# Minibinder variants against a cyanobacterial Uma2 endonuclease

The target is a Uma2 family endonuclease from Cyanophyceae.

Target sequence: MVVEVVSTNWDDDYYTKQGKYEGIGIPEYWVVDYLGLGAKKFTGNPKQPTISIYQLIDGEYQVTQFRSSDRILSATFPELNLTAEQIFQAGGLPT

Starting binder: MIKFTKKDIEELEKYGSKELSKLFGGKPVIVKFNYDENISEEEFNKVANFFVTFLEILRKALQ

Computed backbone of the complex, before any changes:
Amino acid sequence: MVVEVVSTNWDDDYYTKQGKYEGIGIPEYWVVDYLGLGAKKFTGNPKQPTISIYQLIDGEYQVTQFRSSDRILSATFPELNLTAEQIFQAGGLPT
Amino acid sequence: MIKFTKKDIEELEKYGSKELSKLFGGKPVIVKFNYDENISEEEFNKVANFFVTFLEILRKALQ
Repeated sequence: MVVEVVSTNWDDDYYTKQGKYEGIGIPEYWVVDYLGLGAKKFTGNPKQPTISIYQLIDGEYQVTQFRSSDRILSATFPELNLTAEQIFQAGGLPT
Repeated sequence: MIKFTKKDIEELEKYGSKELSKLFGGKPVIVKFNYDENISEEEFNKVANFFVTFLEILRKALQ
């Protein structure tokens, strides 16, 4: 499993690394976009802090995005009991 | 806000990856802060402070 925290080069994480990790068979990949820097298709409209989780299903990544009060759902850590906002608020939300 | 160097981030990545791998039965968990080498000091430190807190929250939630 790979977890990446995003900065100003967010297209690398959402496009390049997603394709790379899918290709080599990484079972789960997280893109943690703390500042909501990704394009609206990744971070919502309006843009907000988002956790995108890619799960490898039949050789293809299926993405689920978590924002606000959404509970994080991870196959790697099924016991995880945190919401997206709990993670971002603990880190000092940018707004 | 604590200021971090790029070397500090490399050490945090190693620490976080090791600790989360232990919580996943020794299976590989790799954590990274992905940044452009031209990142502003302000942007770098904002995300670095979050990165530290994020690792700690995950570690505590999974114990």

All structures and changes in binding described here are computed, and none has been confirmed by measurement.

## Helix 2 and the paired strands

The first variant, F50M, is predicted to hurt binding. The binder's F50, on helix 2, lies among target V5, V32, Y34, I87 and F88. Methionine keeps Y34, adding a backbone hydrogen bond, and reaches target L93, but loses the rest. This broad hydrophobic site probably needs the width of a ring, and the starting sequence remains the working design.

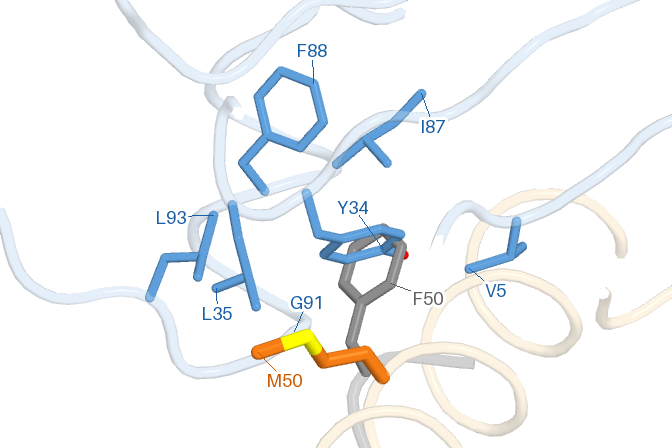
F50M near target V5, Y34, I87 and F88, with the old side chain in gray, the new one in orange and target residues in blue. These views use one predicted model apiece and draw its polar contacts as dashes; the text follows the consensus of the predictions, so the two can differ.

With L20M/Y35F/F54Q in place, the binder is predicted to fall far short of the working design. No reliable bound structure emerges. Binder L20 and Y35 only graze the target, whereas F54 nestles against target V3, V5, W30, V32 and I87. A polar amide among those side chains is the likeliest cause, though it is not tested alone.

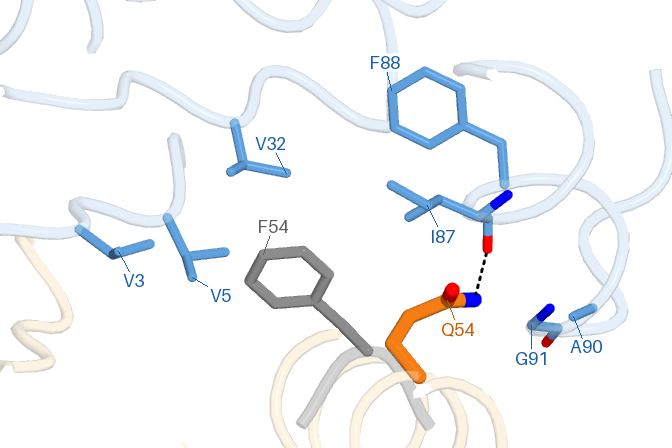
F54Q with target V3, V5, V32 and I87.

I30L, in the binder's strand, has a neutral influence on predicted binding and is not kept. Both residues pair with target M1 and V3 through backbone hydrogen bonds, which may explain the tolerance. Leucine's added contact with target V2 brings no evident gain.

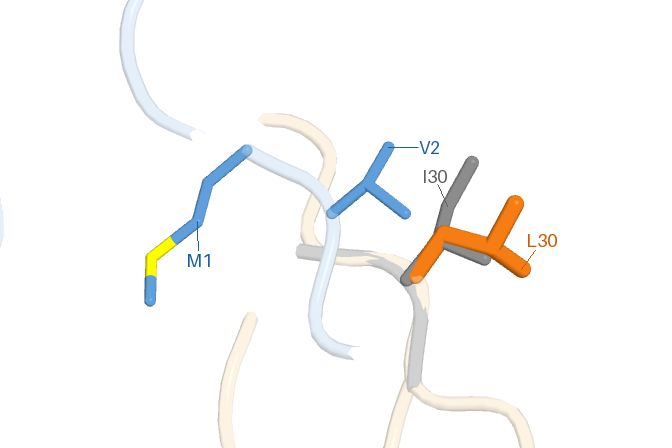
I30L beside target M1 and V2.

Under N34D/Y35K/V47A, predicted binding is worse. Binder N34 ends the strand, pairing with the backbone of target V5 and S7 and hydrogen bonding to N9, D12 and D13. Aspartate gives this up for a salt bridge to target K17, while sitting near the like charge of E4. In the binder, K35 makes no stable contact, and A47 trades target L35 for a backbone bond to Y34. I suspect the lost polar network, but the effects cannot be separated here.

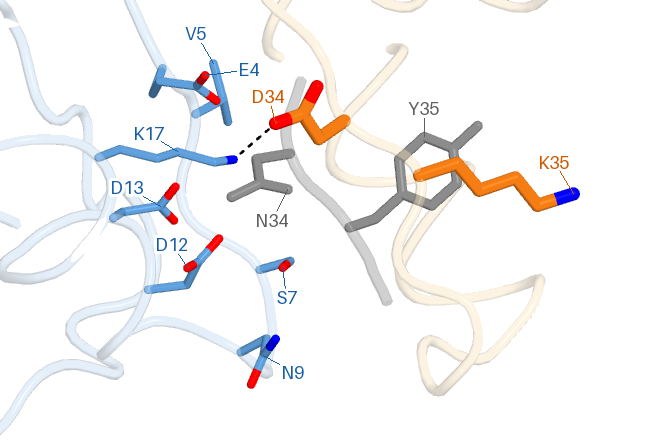
N34D and Y35K with target E4, S7, N9, D12, D13 and K17.

## The strand and the flanking helices

F24L/I30L/K32L neither helps nor hurts predicted binding, so the working design stands. On helix 1, leucine 24 keeps target F77 but loses T76, and the end of helix 2 slips away from target E79 and L80. Leucine 32 preserves lysine's backbone bonds to target V3 and V5 and its contact with E4, suggesting that the positive charge is dispensable.

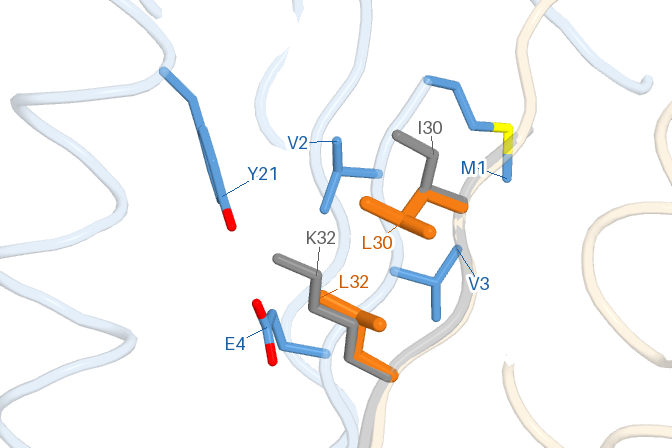
K32L and I30L along target M1, V2, V3 and E4.

With L62Q, the binder underperforms the working design in the prediction. L62, at the end of helix 2, rests against target F77, E79 and L80, while glutamine finds no lasting partner. The backbone bond from binder N34 to target V5 also goes. A nonpolar side chain seems to help hold this helix end down.

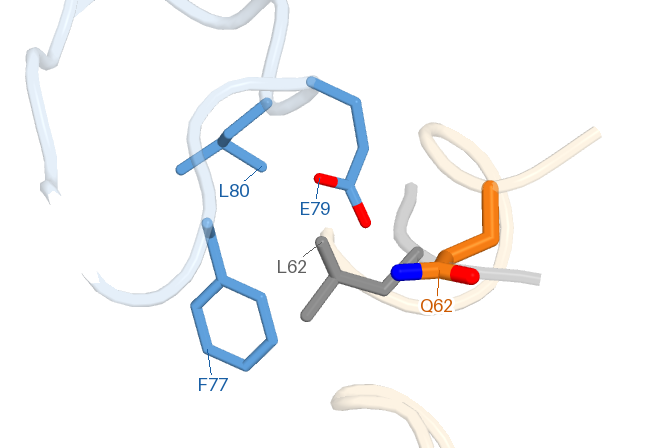
L62Q near target F77, E79 and L80.

N34E has a neutral effect on predicted binding and is set aside. Glutamate keeps the backbone bonds to target V5 and S7 but loses the hydrogen bonds to N9, D12 and D13. Its salt bridge with target K17 may offset both that loss and its closeness to E4.

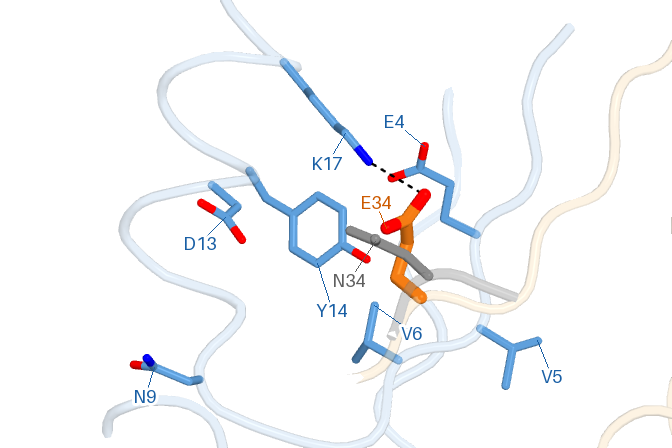
N34E with target E4, N9, D13 and K17.

Under E43M, predicted binding is better. Glutamate at this helix 2 position touches only target T8. Methionine keeps T8 and reaches target L35, which binder V47 gives up. An uncharged, flexible chain plausibly suits that leucine better than a carboxylate, and this variant becomes the working design.

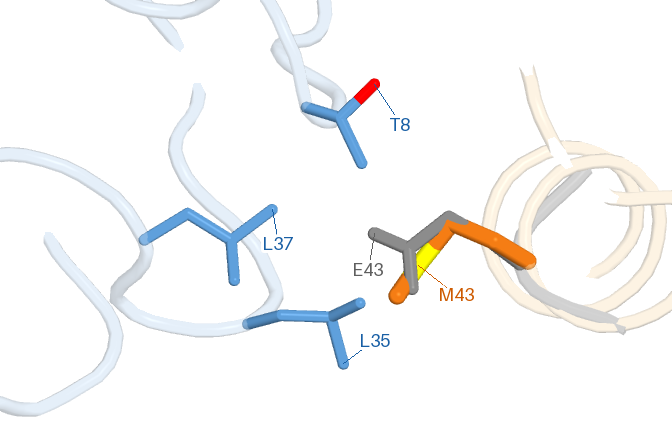
E43M beside target T8, L35 and L37.

F24N/D36P/K46R/A61N is predicted to help binding, and all four substitutions carry forward. The contacts explain little: binder N24 keeps target F77 but loses T76, while P36, R46 and N61 retain target N9, L35 and L82, respectively. Binder V29 gains F77. Proline may stiffen the loop after the strand, but no single substitution can take the credit.

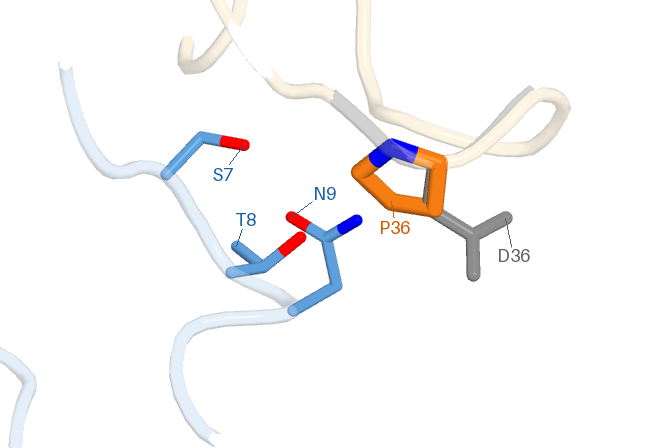
D36P next to target S7, T8 and N9.

## The strand's end and the hydrophobic face

With Y35K in place, the binder is expected to do far worse than the working design. This loop tyrosine only brushes target S7 and N9, and lysine makes no stable contact. Next door, however, binder N34 loses its bonds to target V5 and N9 and its packing against D13. I infer that the ring helps position the end of the strand.

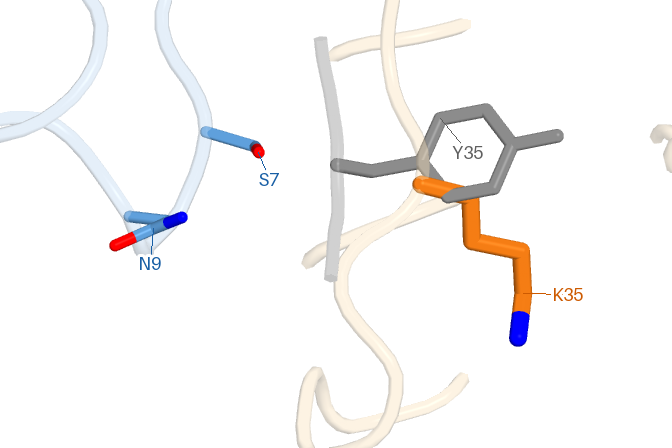
Y35K near target S7 and N9.

K32F/N34Q/F54W strongly disfavors binding in the model. The binder shifts and its strand slips register: residue 32 now pairs with target M1 and V3 instead of V3 and V5, and residue 34 with V3. Tryptophan 54 keeps target V3 and W30 and gains M1, but leaves V5, V32 and I87. Added bulk may force the shift, though which substitution drives it is unresolved.

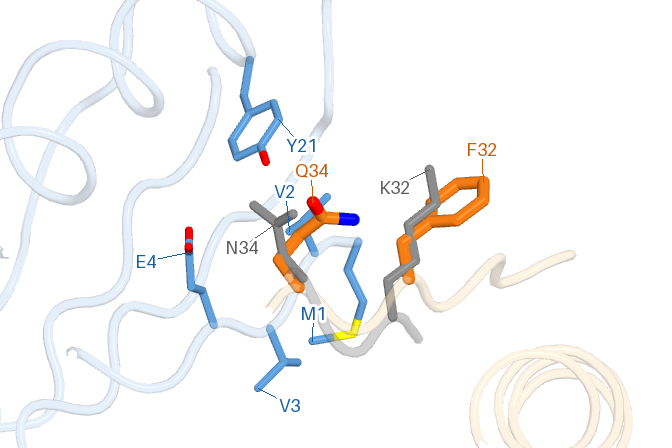
N34Q and K32F with target M1, V2, V3 and E4, the old binder laid onto the new pose.

Under V47T, predicted binding is worse. In the working design, this helix 2 valine lightly touches target V5, V6, S7 and L35. Threonine adds hydrogen bonds and packing with target Y34, while binder N34 exchanges its bond to target N9 for one to K17. The new bonds may not repay the cost of placing a hydroxyl in largely nonpolar surroundings.

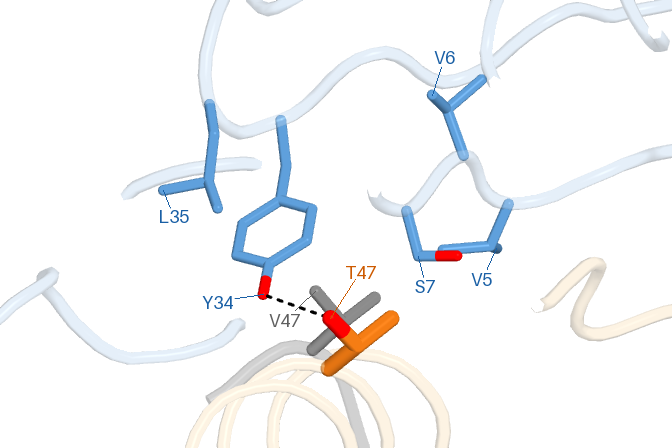
V47T among target V5, V6, S7, Y34 and L35.

P36H/T53W/I57H/L62W is predicted to hurt binding severely, and yields no dependable complex. Binder P36 had touched target N9, T53 had met A90 and G91, I57 had met L82, and L62 had covered F77, E79 and L80. Several new rings along helix 2 could crowd the interface, particularly where the target's alanine and glycine allow a close approach, but that is conjecture.

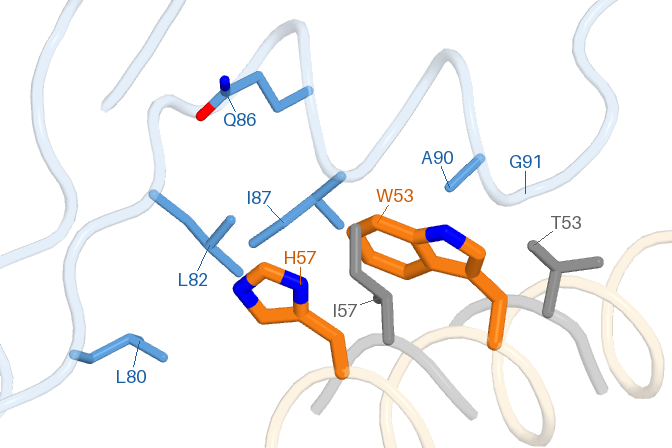
T53W and I57H facing target L82, I87, A90 and G91.

With I2P/I57L/R59I in place, the binder is predicted to outperform the working design and replaces it. Binder positions 2 and 59 have no persistent target contact before or after. Leucine 57 keeps target L82 and adds I87, extending the hydrophobic contact of helix 2. That is the most visible explanation, although the other substitutions could act through the binder's fold.

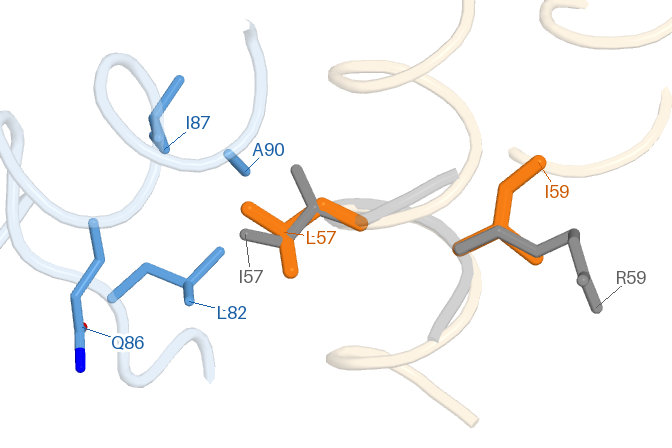
I57L and R59I with target L82, Q86, I87 and A90.

## The acidic patch and helix 2

L23W/V29I/N34I/T53S strongly disfavors predicted binding. Binder W23 gains packing with target T76 and F77, I29 keeps M1 and F77, and S53 loses G91 while hydrogen bonding to the backbone of A90. Isoleucine 34 preserves strand pairing, but its side chain cannot bond to target N9, D12 or D13, and unlike glutamate it offers K17 nothing. That may be the main cost, though the binder also loses contacts at N24, P36 and M43.

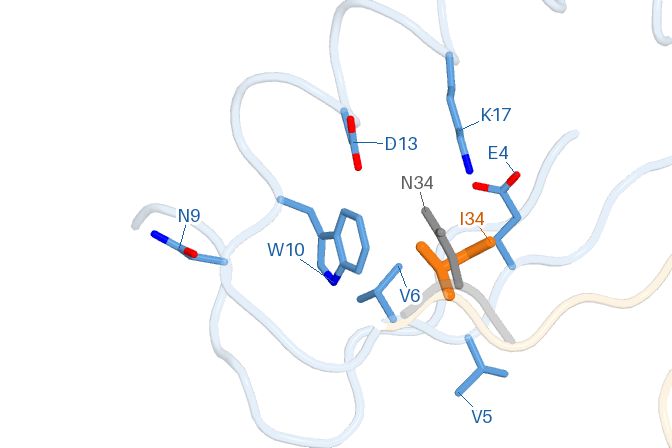
N34I with target E4, V6, N9, D13 and K17.

Under N34D/T53S/L58M, predicted binding is worse. Aspartate 34 keeps the backbone bonds and target N9 and forms a salt bridge with K17, but lies close to acidic E4, D12 and D13. Serine 53 again bonds to target A90, methionine 58 keeps leucine's partners, target W30 and L80, and binder F54 loses target V32. Charge repulsion is a plausible contributor.

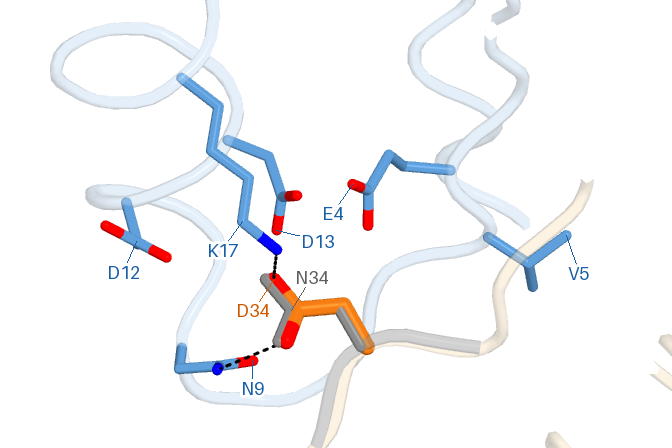
N34D, from the combined variant, with target E4, N9, D12, D13 and K17.

N34D alone is predicted to hurt binding badly. Strand pairing survives and the salt bridge to target K17 forms, but the hydrogen bonds to N9, D12 and D13 are gone. The short side chain apparently holds its charge amid target E4, D12 and D13, whereas the longer glutamate comes close only to E4. The contacts do not clearly explain why the combinations containing N34D suffer less.

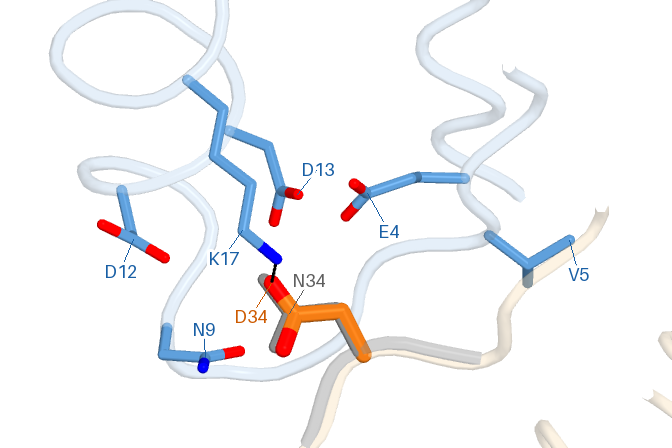
N34D alone, with target E4, N9, D12, D13 and K17.

With F4Y/M43R/L58M in place, the binder falls far below the working design in predicted binding. Binder position 4 stays clear of the target, R43 retains target T8 and L35, and M58 retains W30 and L80. Such similar contacts do not account for the loss.

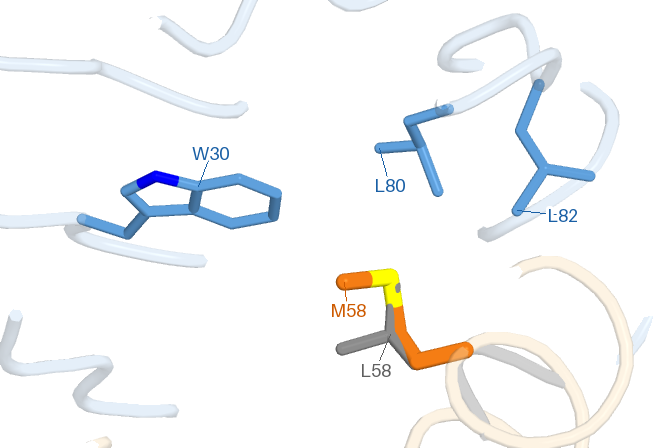
L58M against target W30, L80 and L82.

M43R by itself strongly disfavors predicted binding, so it could account for the previous result. Arginine touches target T8 and L35 just as methionine does, but brings a charge with no salt bridge to compensate. Since methionine also beats glutamate, this site appears to prefer an uncharged side chain.

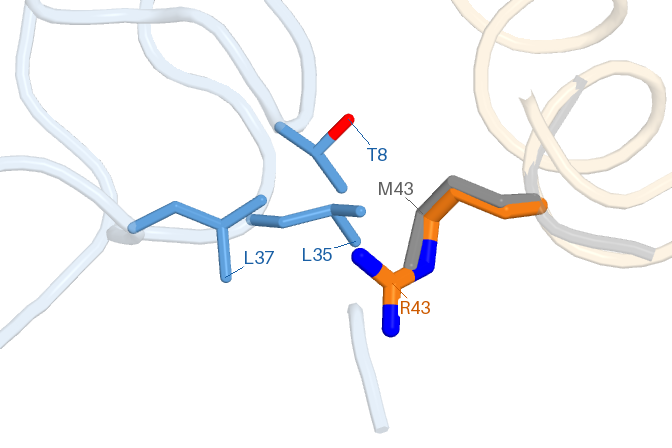
M43R beside target T8, L35 and L37.

## What the target wants

The best design carries I2P/F24N/D36P/E43M/K46R/I57L/R59I/A61N. It is predicted to bind far better than the start, with a confidently modelled interface.

Final binder: MPKFTKKDIEELEKYGSKELSKLNGGKPVIVKFNYPENISEEMFNRVANFFVTFLELLIKNLQ

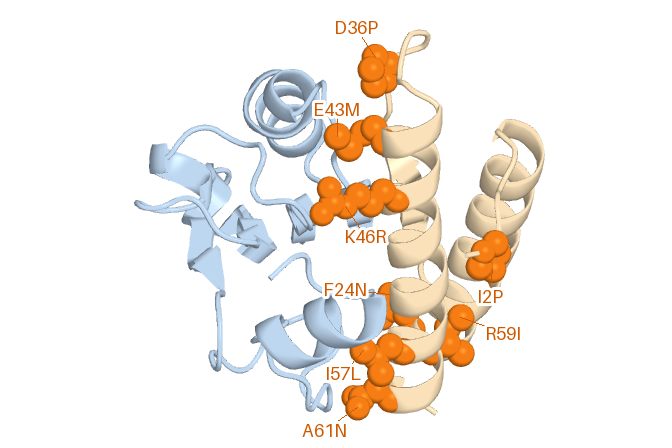
The final complex, with the target in pale blue, the binder in pale orange and side chains that differ from the start as orange spheres.

The predictions favor a binder whose residues 28 to 34 pair in register with the target's first strand and on to S7. Binder positions 30 and 32 work largely through the backbone and accept leucine. Position 34 favors asparagine, which can donate hydrogen bonds to the target's acidic patch, and tolerates glutamate. Tyrosine is worth keeping at 35, despite its slight contact.

On helix 2, the predictions favor phenylalanine at 50 and 54 over the hydrophobic face around target V5, V32 and I87. They also favor methionine at 43 beside target L35, valine at 47, and leucine at 62 against target F77 and L80. Leucine at 57 belongs to an improved combination but is untested alone.

The changes to avoid are aspartate at 34, lysine at 35, charge at 43, methionine at 50 and polar replacements at 47 or 62. Glutamine or tryptophan at 54 and bulky rings at 53, 57 and 62 also look unfavorable, though that evidence comes only from combined substitutions.